Substitutions in a nanobody against an Hsp20 family protein

The starting design is a 113-residue nanobody (VHH) modelled against an Hsp20/alpha crystallin family protein from Actinomycetota. All structures and binding outcomes here are computed, not measured.

Target sequence: MMERKRSGNQDSLQRMRQEADRLLLELTGADRVLRQASPVFRPHADVYFSKAANAMIVRMDLAGIDPTHIQLEAKERVLRVRGERHDPERADKVYQQMEIDYGYFERVITLPAVIEPAKAEARYENGFLEIMLPLPAPTGSRTIPVNVKESPGQAGGGADKGVAGPASSKGGEQ

Starting nanobody: EVQLVESGGGVVQPGGSLRLSCVASRITSSRYYMAWYRQTPGNQRDWLATISSDGYTRYADSVKGRFTVSRDNAKNTVYLQMNSLRPEDTALYYCRDLLFSYWGQGTLVTVSS

Here is the predicted structure of the unmutated complex.
């Protein structure tokens, strides 16, 4: 395939999401057919960070879904949710208005942080699916000792012991 | 829908200990992440500790080493063991289910001489 349309003129969140979807399908290999045939519908989802859990949380509106048939896949920074909403007794209905989406659905969500997929868990209640995606524990972190020459001029409170740096902008509180 | 009920609060002298319980009802299994918070009048609820369904724990710096969270999944109960209590630990203590964000009504802990 010769053309690659990665022009900045088409710089949009939708394009970035489509590329993440393509990558996930390529890595799994399982859903190339579904990828080429557009999914029937795309459920709405929120993504937020929980400080208490140290985790990304995805909340998805999936009213009427059988949760035992939801397929969840996660890798590094990508979460894919698939399933089906059945239209019960469709043969007994002559729709006068039909706005609820039925059939297969898929969402591929690119997360703003690397997650630990082995610790992911999910729960379905009241028509919502919530997925807990813990961040990896920091590894290799250690306190670096600071050698301090003792100085007799220090006023009373100067006997510091390798104090954490200045209120270091641990402020990566993003 | 889950219901959380805290118990075990009371009055204790500084240096004392208490164990709080949080019983979850109207569920068929243990919750994935449960957390303890506390609140003093006029302030936001402060996070204290979190425990996963598998028993991994995390603590706020203000209570690390003094408080221990644990769980008994057979009883759908989460505990907060509070040792070396100080007057500044006086607060209303809540448990919370971190998915879907269910809260209990709280149990009062008073630390005074």
């Amino acid at each position: 395939m010769m053309e690659r349309k990665r022009s900045g003129n088409q710089d949009s969140l939708q394009r970035m999401r489509q590329e993440a979807d393509r990558l996930l399908l390529e890595l799994t290999g399982a859903d190339r057919v579904l990828r080429q045939a557009s999914p029937v519908f795309r459920p709405h989802a929120d993504v937020y960070f929980s400080k208490a859990a140290n985790a990304m949380i995805v909340r998805m509106d999936l009213a009427g879904i059988d949760p035992t048939h939801i397929q969840l896949e996660a890798k590094e920074r990508v979460l894919r949710v698939r399933g089906e909403r059945h239209d019960p007794e469709r043969a007994d209905k002559v729709y006068q208005q039909m706005e609820i989406d039925y059939g297969y659905f898929e969402r591929v969500i690119t997360l703003p942080a690397v997650i630990e997929p082995a610790k992911a868990e999910a729960r379905y209640e009241n028509g919502f699916l919530e997925i807990m995606l813990p961040l990896p524990a920091p590894t290799g972190s250690r306190t670096i000792p600071v050698n301090v020459k003792e100085s007799p001029g220090q006023a009373g409170g100067g006997a510091d012991k390798g104090v954490a740096g200045p209120a270091s902008s641990k402020g990566g509180e993003q | 829908e889950v219901q959380l009920v805290e118990s075990g609060g009371g009055v204790v002298q500084p240096g004392g200990s208490l164990r709080l319980s949080c019983v979850a009802s109207r569920i068929t299994s243990s919750r994935y992440y449960m957390a303890w918070y506390r609140q003093t009048p006029g302030n936001q609820r402060d996070w204290l500790a979190t425990i996963s369904s598998d028993g991994y724990t995390r603590y706020a710096d203000s209570v690390k080493g003094r408080f221990t969270v644990s769980r008994d999944n057979a009883k759908n109960t989460v505990y907060l063991q509070m040792n070396s209590l100080r007057p500044e630990d006086t607060a209303l203590y809540y448990c919370r289910d971190l998915l879907f964000s269910y809260w209990g009504q709280g149990t009062l802990v008073t630390v005074s001489s």

Numbering runs sequentially along each chain, without an antibody scheme. In the nanobody's CDR3, Leu99 and Phe100 lie across the target's strands around Arg123, Glu130 and Met132, while Asp97 forms a salt bridge with target Arg123. The nanobody's Tyr33, Trp47, Thr50, Arg58 and Leu98 gather around the target's helical stretch from Lys51 to Ala53. In CDR2, Ser53 hydrogen-bonds to target Glu121, with the like-charged Asp54 nearby.

Every substitution is in the nanobody. Each variant is built on and compared with the current lead, initially the starting design.

Problem: Is the Asp97→Val + Phe100→Arg variant predicted to bind worse than the current lead?

Solution: Yes, far worse. No reliable pose emerges. Valine cannot keep Asp97's salt bridge, and arginine puts a positive charge where Phe100 rests against target Arg123, Glu125, Phe128 and Glu130. Either CDR3 change could be responsible.

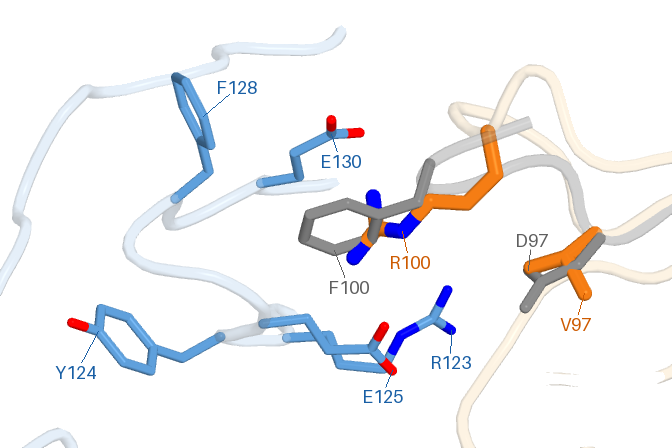
Asp97→Val + Phe100→Arg is laid onto the earlier pose near target Arg123, Glu125 and Glu130, with old side chains gray, new ones orange and target residues blue. The close-ups each come from a single predicted structure, whose polar contacts are dashed; the discussion ignores those that don't recur across predictions.

Problem: What happens to binding when the nanobody carries Arg31→Gly + Phe100→Leu?

Solution: Predicted binding deteriorates sharply. The complex cannot be modelled with confidence. Arg31, in CDR1, only grazes target Arg123 in the lead, so losing the broadly engaged Phe100 ring is the likelier cause, although glycine may also loosen CDR1.

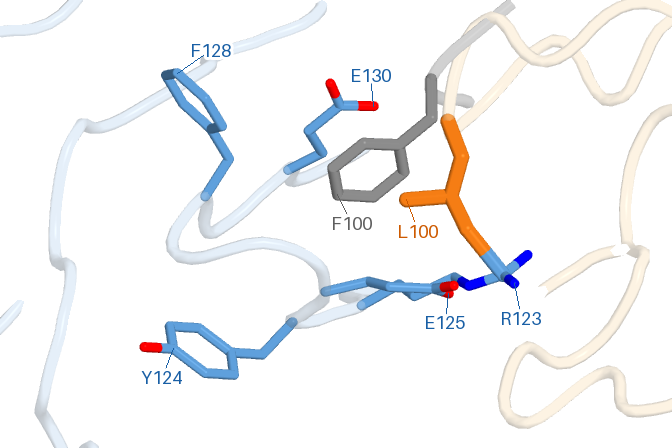
Phe100→Leu is shown with target Arg123, Tyr124, Glu125, Phe128 and Glu130.

Problem: Does Tyr32→Phe help, hurt or make no difference?

Solution: It is predicted to be neutral. Either ring at this CDR1 position merely brushes target Glu121 and Arg123, suggesting that the hydroxyl contributes little. The pose moves and the nanobody's Glu1 gains a backbone hydrogen bond with target Glu125, without evident benefit.

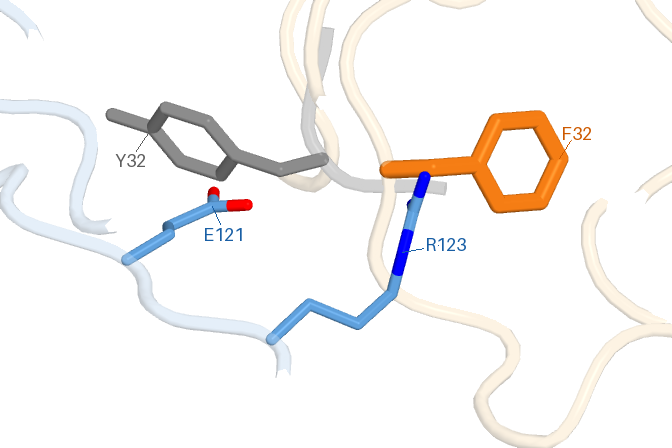
Tyr32→Phe is shown near target Glu121 and Arg123, with the old binder laid onto the new pose.

Problem: Is the Leu99→Trp variant expected to bind worse than the current lead?

Solution: No, better, and it becomes the lead. Leu99 touches target Ile57, Arg123, Glu130 and Met132. Tryptophan gives up Ile57 and a backbone hydrogen bond with Arg123 but extends to Glu121 and Ala122. The pose shifts, and the nanobody's Asp97 loses its salt bridge. A broad ring covering the strand surface plausibly outweighs those losses.

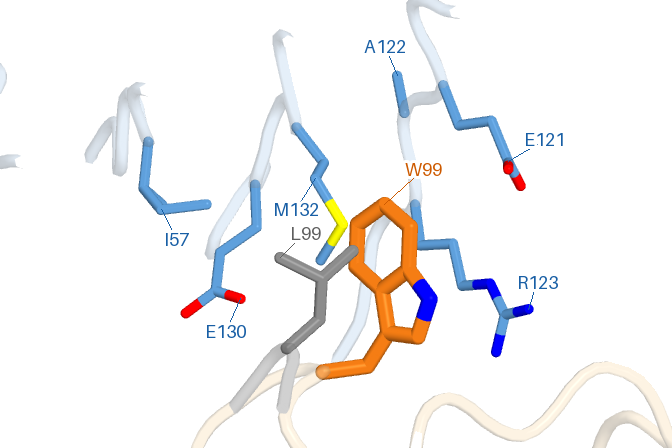
Leu99→Trp is shown with target Ile57, Glu121, Ala122, Arg123, Glu130 and Met132.

Problem: How does binding respond to Tyr32→Asn + Phe100→Leu?

Solution: It is predicted to fall steeply. Again there is no trustworthy pose. Tyr32 is peripheral in the lead, whereas Phe100 spans target Arg123 to Glu125, plus Phe128 and Glu130. Leucine at 100 has now fared badly with different partners, which suggests, without isolating the effect, that a smaller branched chain cannot replace this ring.

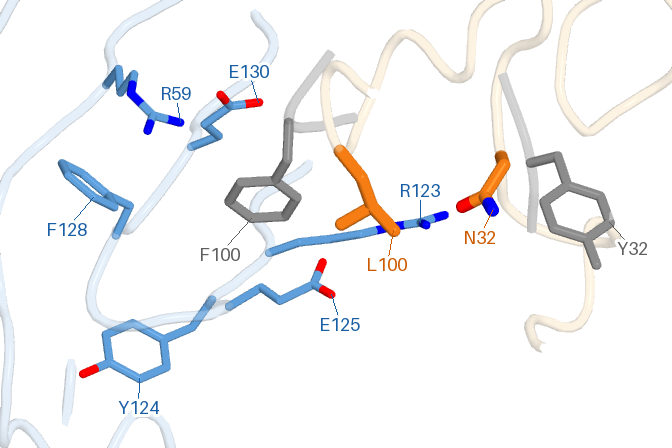
Tyr32→Asn + Phe100→Leu is laid onto the earlier pose near target Arg123, Glu125, Phe128 and Glu130.

Problem: Is Arg31→Asn + Trp99→Leu helpful, harmful or neutral?

Solution: Very harmful, by prediction. In this lead, Arg31 has a salt bridge with target Glu121 and a backbone hydrogen bond with Arg123, despite their like charges. Asparagine keeps only a glancing contact with Glu121. Leu99 returns to its earlier contacts, and in the shifted pose the nanobody's Tyr102 loses a hydrogen bond to target Asn126. Both substitutions may contribute.

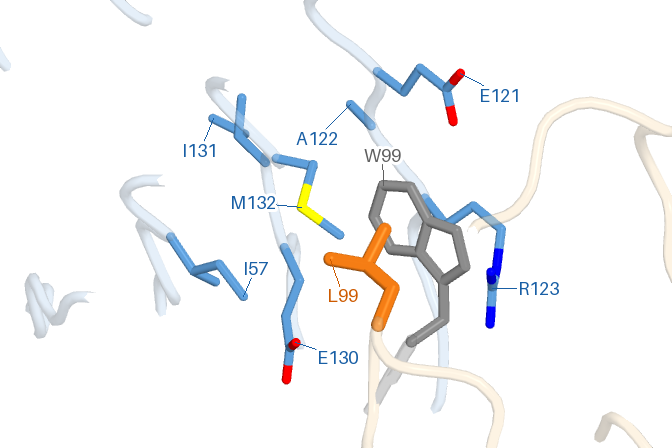
Trp99→Leu is shown with target Ile57, Glu121, Ala122, Arg123 and Met132.

Problem: Is the Tyr32→Met + Trp99→Leu variant predicted to bind worse than the current lead?

Solution: Yes, it is worse. Methionine, like tyrosine, just skims target Arg123. The pose adjusts and restores the salt bridge from the nanobody's Asp97, but Leu99 falls short of target Glu121 and Ala122. That lost coverage is the likelier explanation.

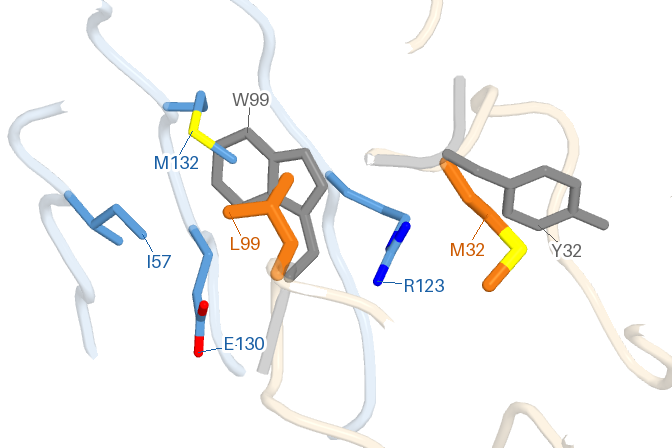
Tyr32→Met + Trp99→Leu is shown near target Arg123, Glu130 and Met132, with the old binder laid onto the new pose.

Problem: What happens to binding with Tyr33→Trp + Trp99→Leu?

Solution: Predicted binding stays about level, and the lead is unchanged. Trp33, in CDR1, keeps tyrosine's contacts with target Ala53 and Met132 and adds Pro134, perhaps offsetting the smaller Leu99. The pose also shifts: the nanobody's Asp97 regains its salt bridge, Arg31 trades its backbone bond with target Arg123 for packing against Glu121, and Tyr102 stops packing against target Glu125.

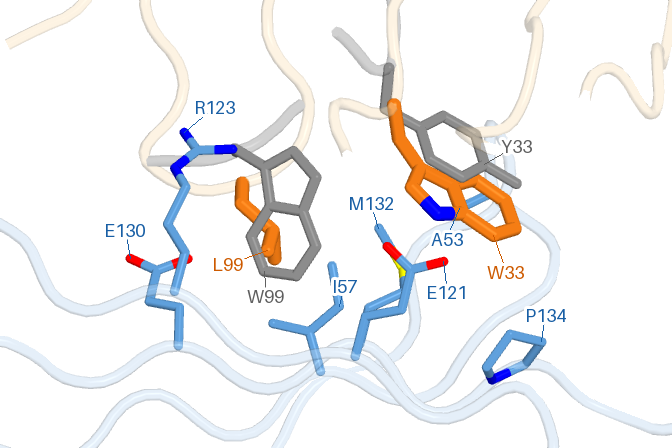
Tyr33→Trp + Trp99→Leu is shown with target Ala53, Arg123, Met132 and Pro134.

Problem: Does Tyr32→Leu + Trp99→Phe help, hurt or change nothing?

Solution: It is predicted to help, and both substitutions enter the lead. Phe99 covers the same target residues as tryptophan, while Leu32 makes no lasting contact. In the new pose the nanobody's Tyr56 meets target Lys119, and its Tyr102 loses the bond to target Asn126. The smaller ring may seat more comfortably, but neither substitution can be credited alone.

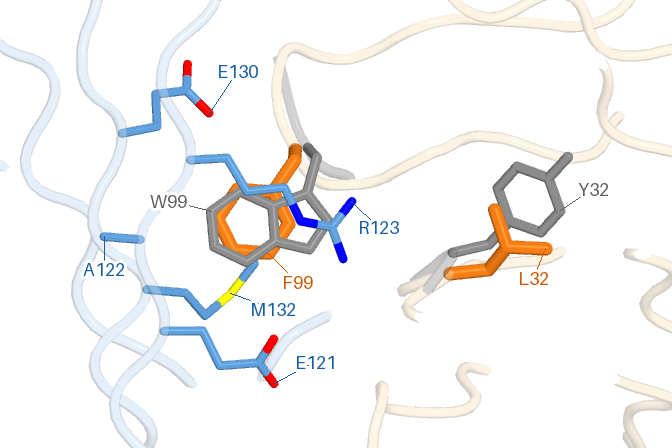
Tyr32→Leu + Trp99→Phe is shown near target Glu121, Ala122, Arg123, Glu130 and Met132.

Problem: Is the Tyr56→Asp variant expected to bind worse than the current lead?

Solution: No, about the same, so Tyr56 stays. This CDR2 position swaps ring packing against target Lys119 for a salt bridge with it. Lysine offers both a hydrocarbon stem and a charged tip, and the two ways of meeting it appear comparable.

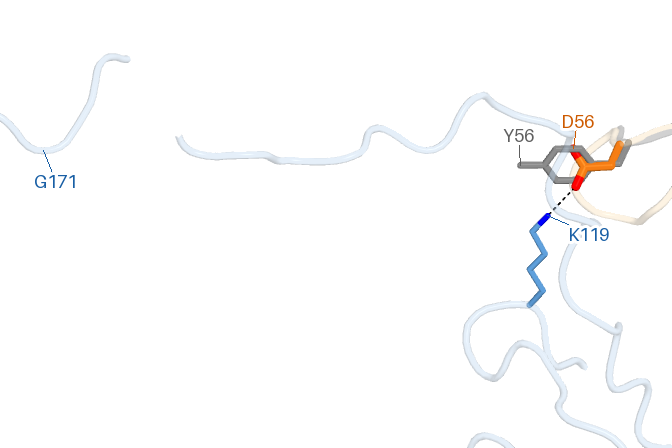
Tyr56→Asp is shown with target Lys119 and Gly171.

Problem: What becomes of binding with Phe99→Asn + Phe100→His?

Solution: It is predicted to deteriorate greatly. No dependable pose is found. Both phenylalanines, which together cover the target's strands from Glu121 to Met132, give way to smaller, more polar side chains. Even where the target is charged, this surface seems to favor hydrophobic cover.

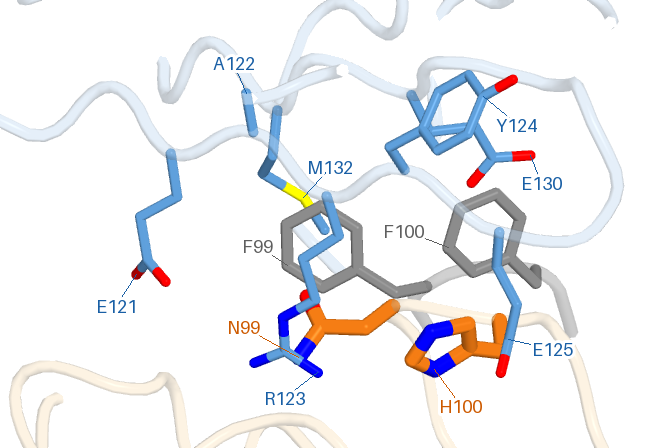
Phe99→Asn + Phe100→His is laid onto the earlier pose near target Glu121, Arg123, Glu130 and Met132.

Problem: How does Tyr33→Lys + Tyr56→Leu rate: helpful, harmful or neutral?

Solution: Strongly harmful in the prediction. Lys33 gains a salt bridge with target Glu121 but abandons Ala53 and Met132, and Leu56 hardly reaches target Lys119. The pose moves, costing the nanobody's Arg31 its backbone bond with target Arg123. The new charge pair apparently cannot repay the lost packing.

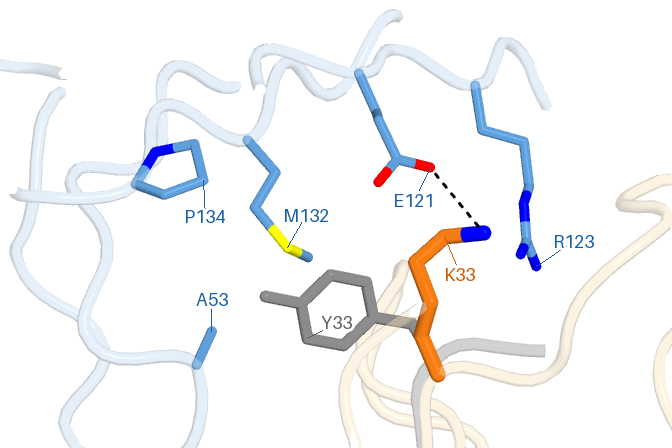
Tyr33→Lys is shown with target Ala53, Glu121, Arg123, Met132 and Pro134.

Problem: Is the Arg58→Asn variant predicted to bind worse than the current lead?

Solution: Yes, it is worse. From CDR2, Arg58 hydrogen-bonds to the backbone of target Lys51, Ala52 and Gln174, and lies against Asn54 and the target's tail. Asparagine holds none of these contacts, and the pose shifts. As the only substitution, it shows that Arg58 matters, probably for its reach and hydrogen-bond donors.

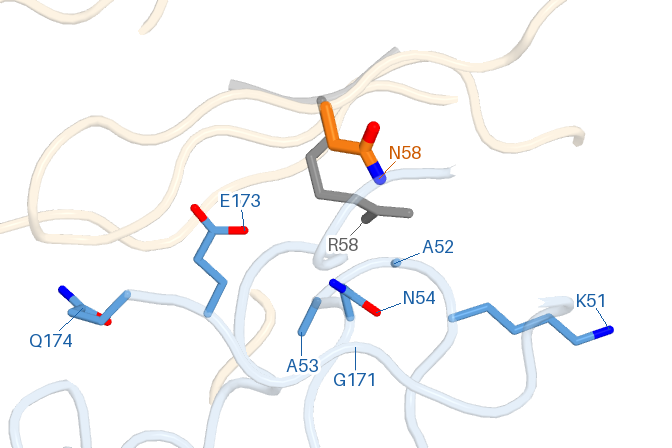
Arg58→Asn is shown with target Lys51, Ala52, Asn54, Glu173 and Gln174.

Problem: What happens to binding when the nanobody carries Arg31→Leu + Leu98→Val?

Solution: Predicted binding drops a long way. Leu31 lacks arginine's backbone hydrogen bond with target Arg123. In CDR3, the shorter Val98 touches target Met132 instead of Ala52 and Ala53, presumably leaving that helical patch less well covered. The nanobody's Tyr33 picks up target Glu121, but this does not rescue the pair.

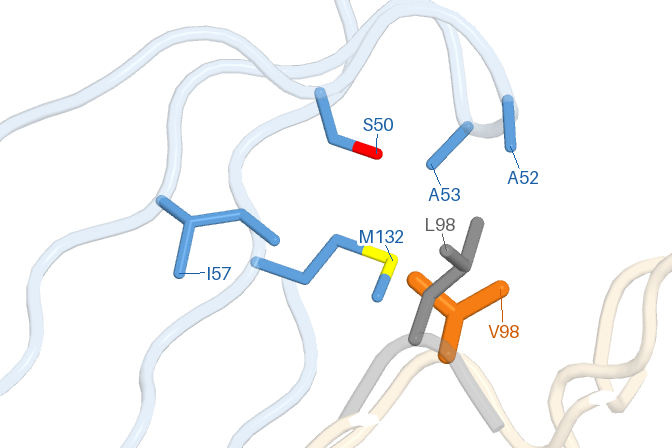
Leu98→Val is shown with target Ala52, Ala53, Ile57 and Met132.

Problem: Does Ser53→Tyr + Tyr102→Thr help, hurt or leave binding level?

Solution: It is predicted to hurt. The bulky Tyr53 loses serine's hydrogen bond to target Glu121, and Thr102, in CDR3, loses tyrosine's hydrogen bond and packing with target Glu125. Either loss could matter, and the shifted pose's new contact between the nanobody's Tyr33 and target Glu121 does not compensate.

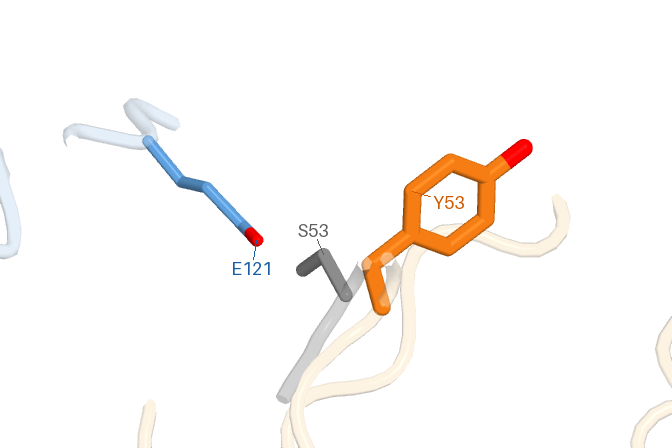
Ser53→Tyr is shown beside target Glu121, with the old binder laid onto the new pose.

Problem: Is the Tyr33→Trp variant expected to bind worse than the current lead?

Solution: No, it is equivalent, and Tyr33 stays. Tryptophan retains target Ala53 and Met132, adds Pro134 and hydrogen-bonds to Glu121. The contacts do not explain why these additions bring no gain, but either ring appears adequate in this lead.

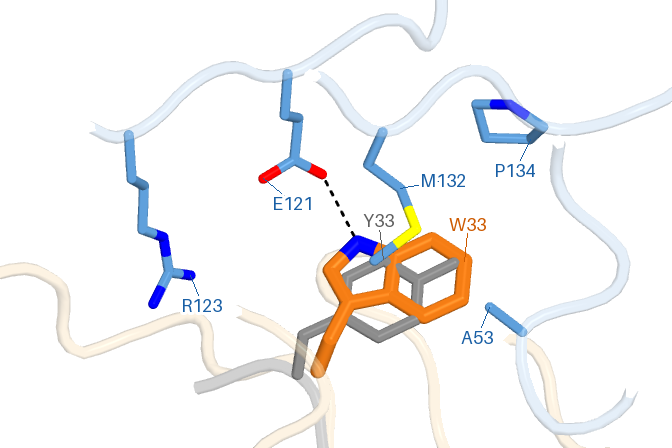
Tyr33→Trp is shown with target Ala53, Glu121, Met132 and Pro134.

Problem: How does binding respond to Ser53→Gly + Asp54→Gly?

Solution: Predicted binding improves, and this variant takes the lead. Before the change, Ser53 hydrogen-bonds to target Glu121 and Asp54 has no stable contact. Afterwards both glycines bond to Glu121 through their backbone, and the pose shifts so that the nanobody's Tyr33 also rests against it. Glycine's flexibility may let CDR2 cradle the carboxylate, and removing a nearby negative charge may help, though the effects are not separated.

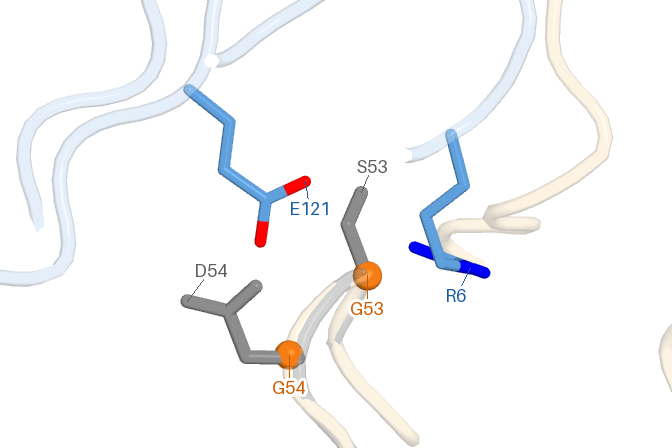
Ser53→Gly + Asp54→Gly is shown with target Arg6 and Glu121, with the old binder laid onto the new pose.

The best design overall carries Tyr32→Leu + Ser53→Gly + Asp54→Gly + Leu99→Phe relative to the start. It is predicted to bind far better than the starting design, with a confidently modelled interface that includes the salt bridge from its Asp97 to target Arg123.

Final nanobody: EVQLVESGGGVVQPGGSLRLSCVASRITSSRLYMAWYRQTPGNQRDWLATISGGGYTRYADSVKGRFTVSRDNAKNTVYLQMNSLRPEDTALYYCRDLFFSYWGQGTLVTVSS

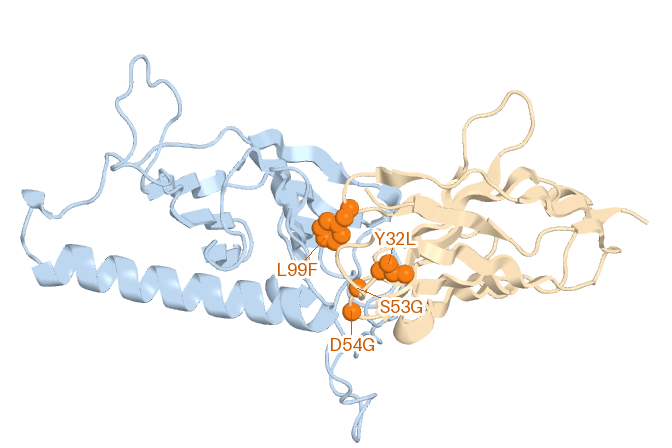
The whole final complex shows the target in pale blue and the nanobody in pale orange, with side chains that differ from the start as orange spheres.

Against this target, the predictions favor aromatic side chains at nanobody positions 99 and 100, covering the strands around target Arg123, Glu130 and Met132. Phenylalanine at both serves the best design, and tryptophan also suits 99. At the target's helical patch, they favor tyrosine or tryptophan at 33, leucine at 98 and a long hydrogen-bonding arginine at 58. Target Glu121 is well met by the backbone of glycines at 53 and 54. Position 56 accepts tyrosine or aspartate opposite target Lys119, and position 32 need not touch the target.

The predictions disfavor shortening Arg58 to asparagine, placing polar residues at 99 and 100, and trading ring packing at 33 for a charge. Every variant replacing Arg31, Asp97, Leu98, Phe100 or Tyr102 also fares worse in prediction, so these are best kept, although each was changed only alongside another substitution.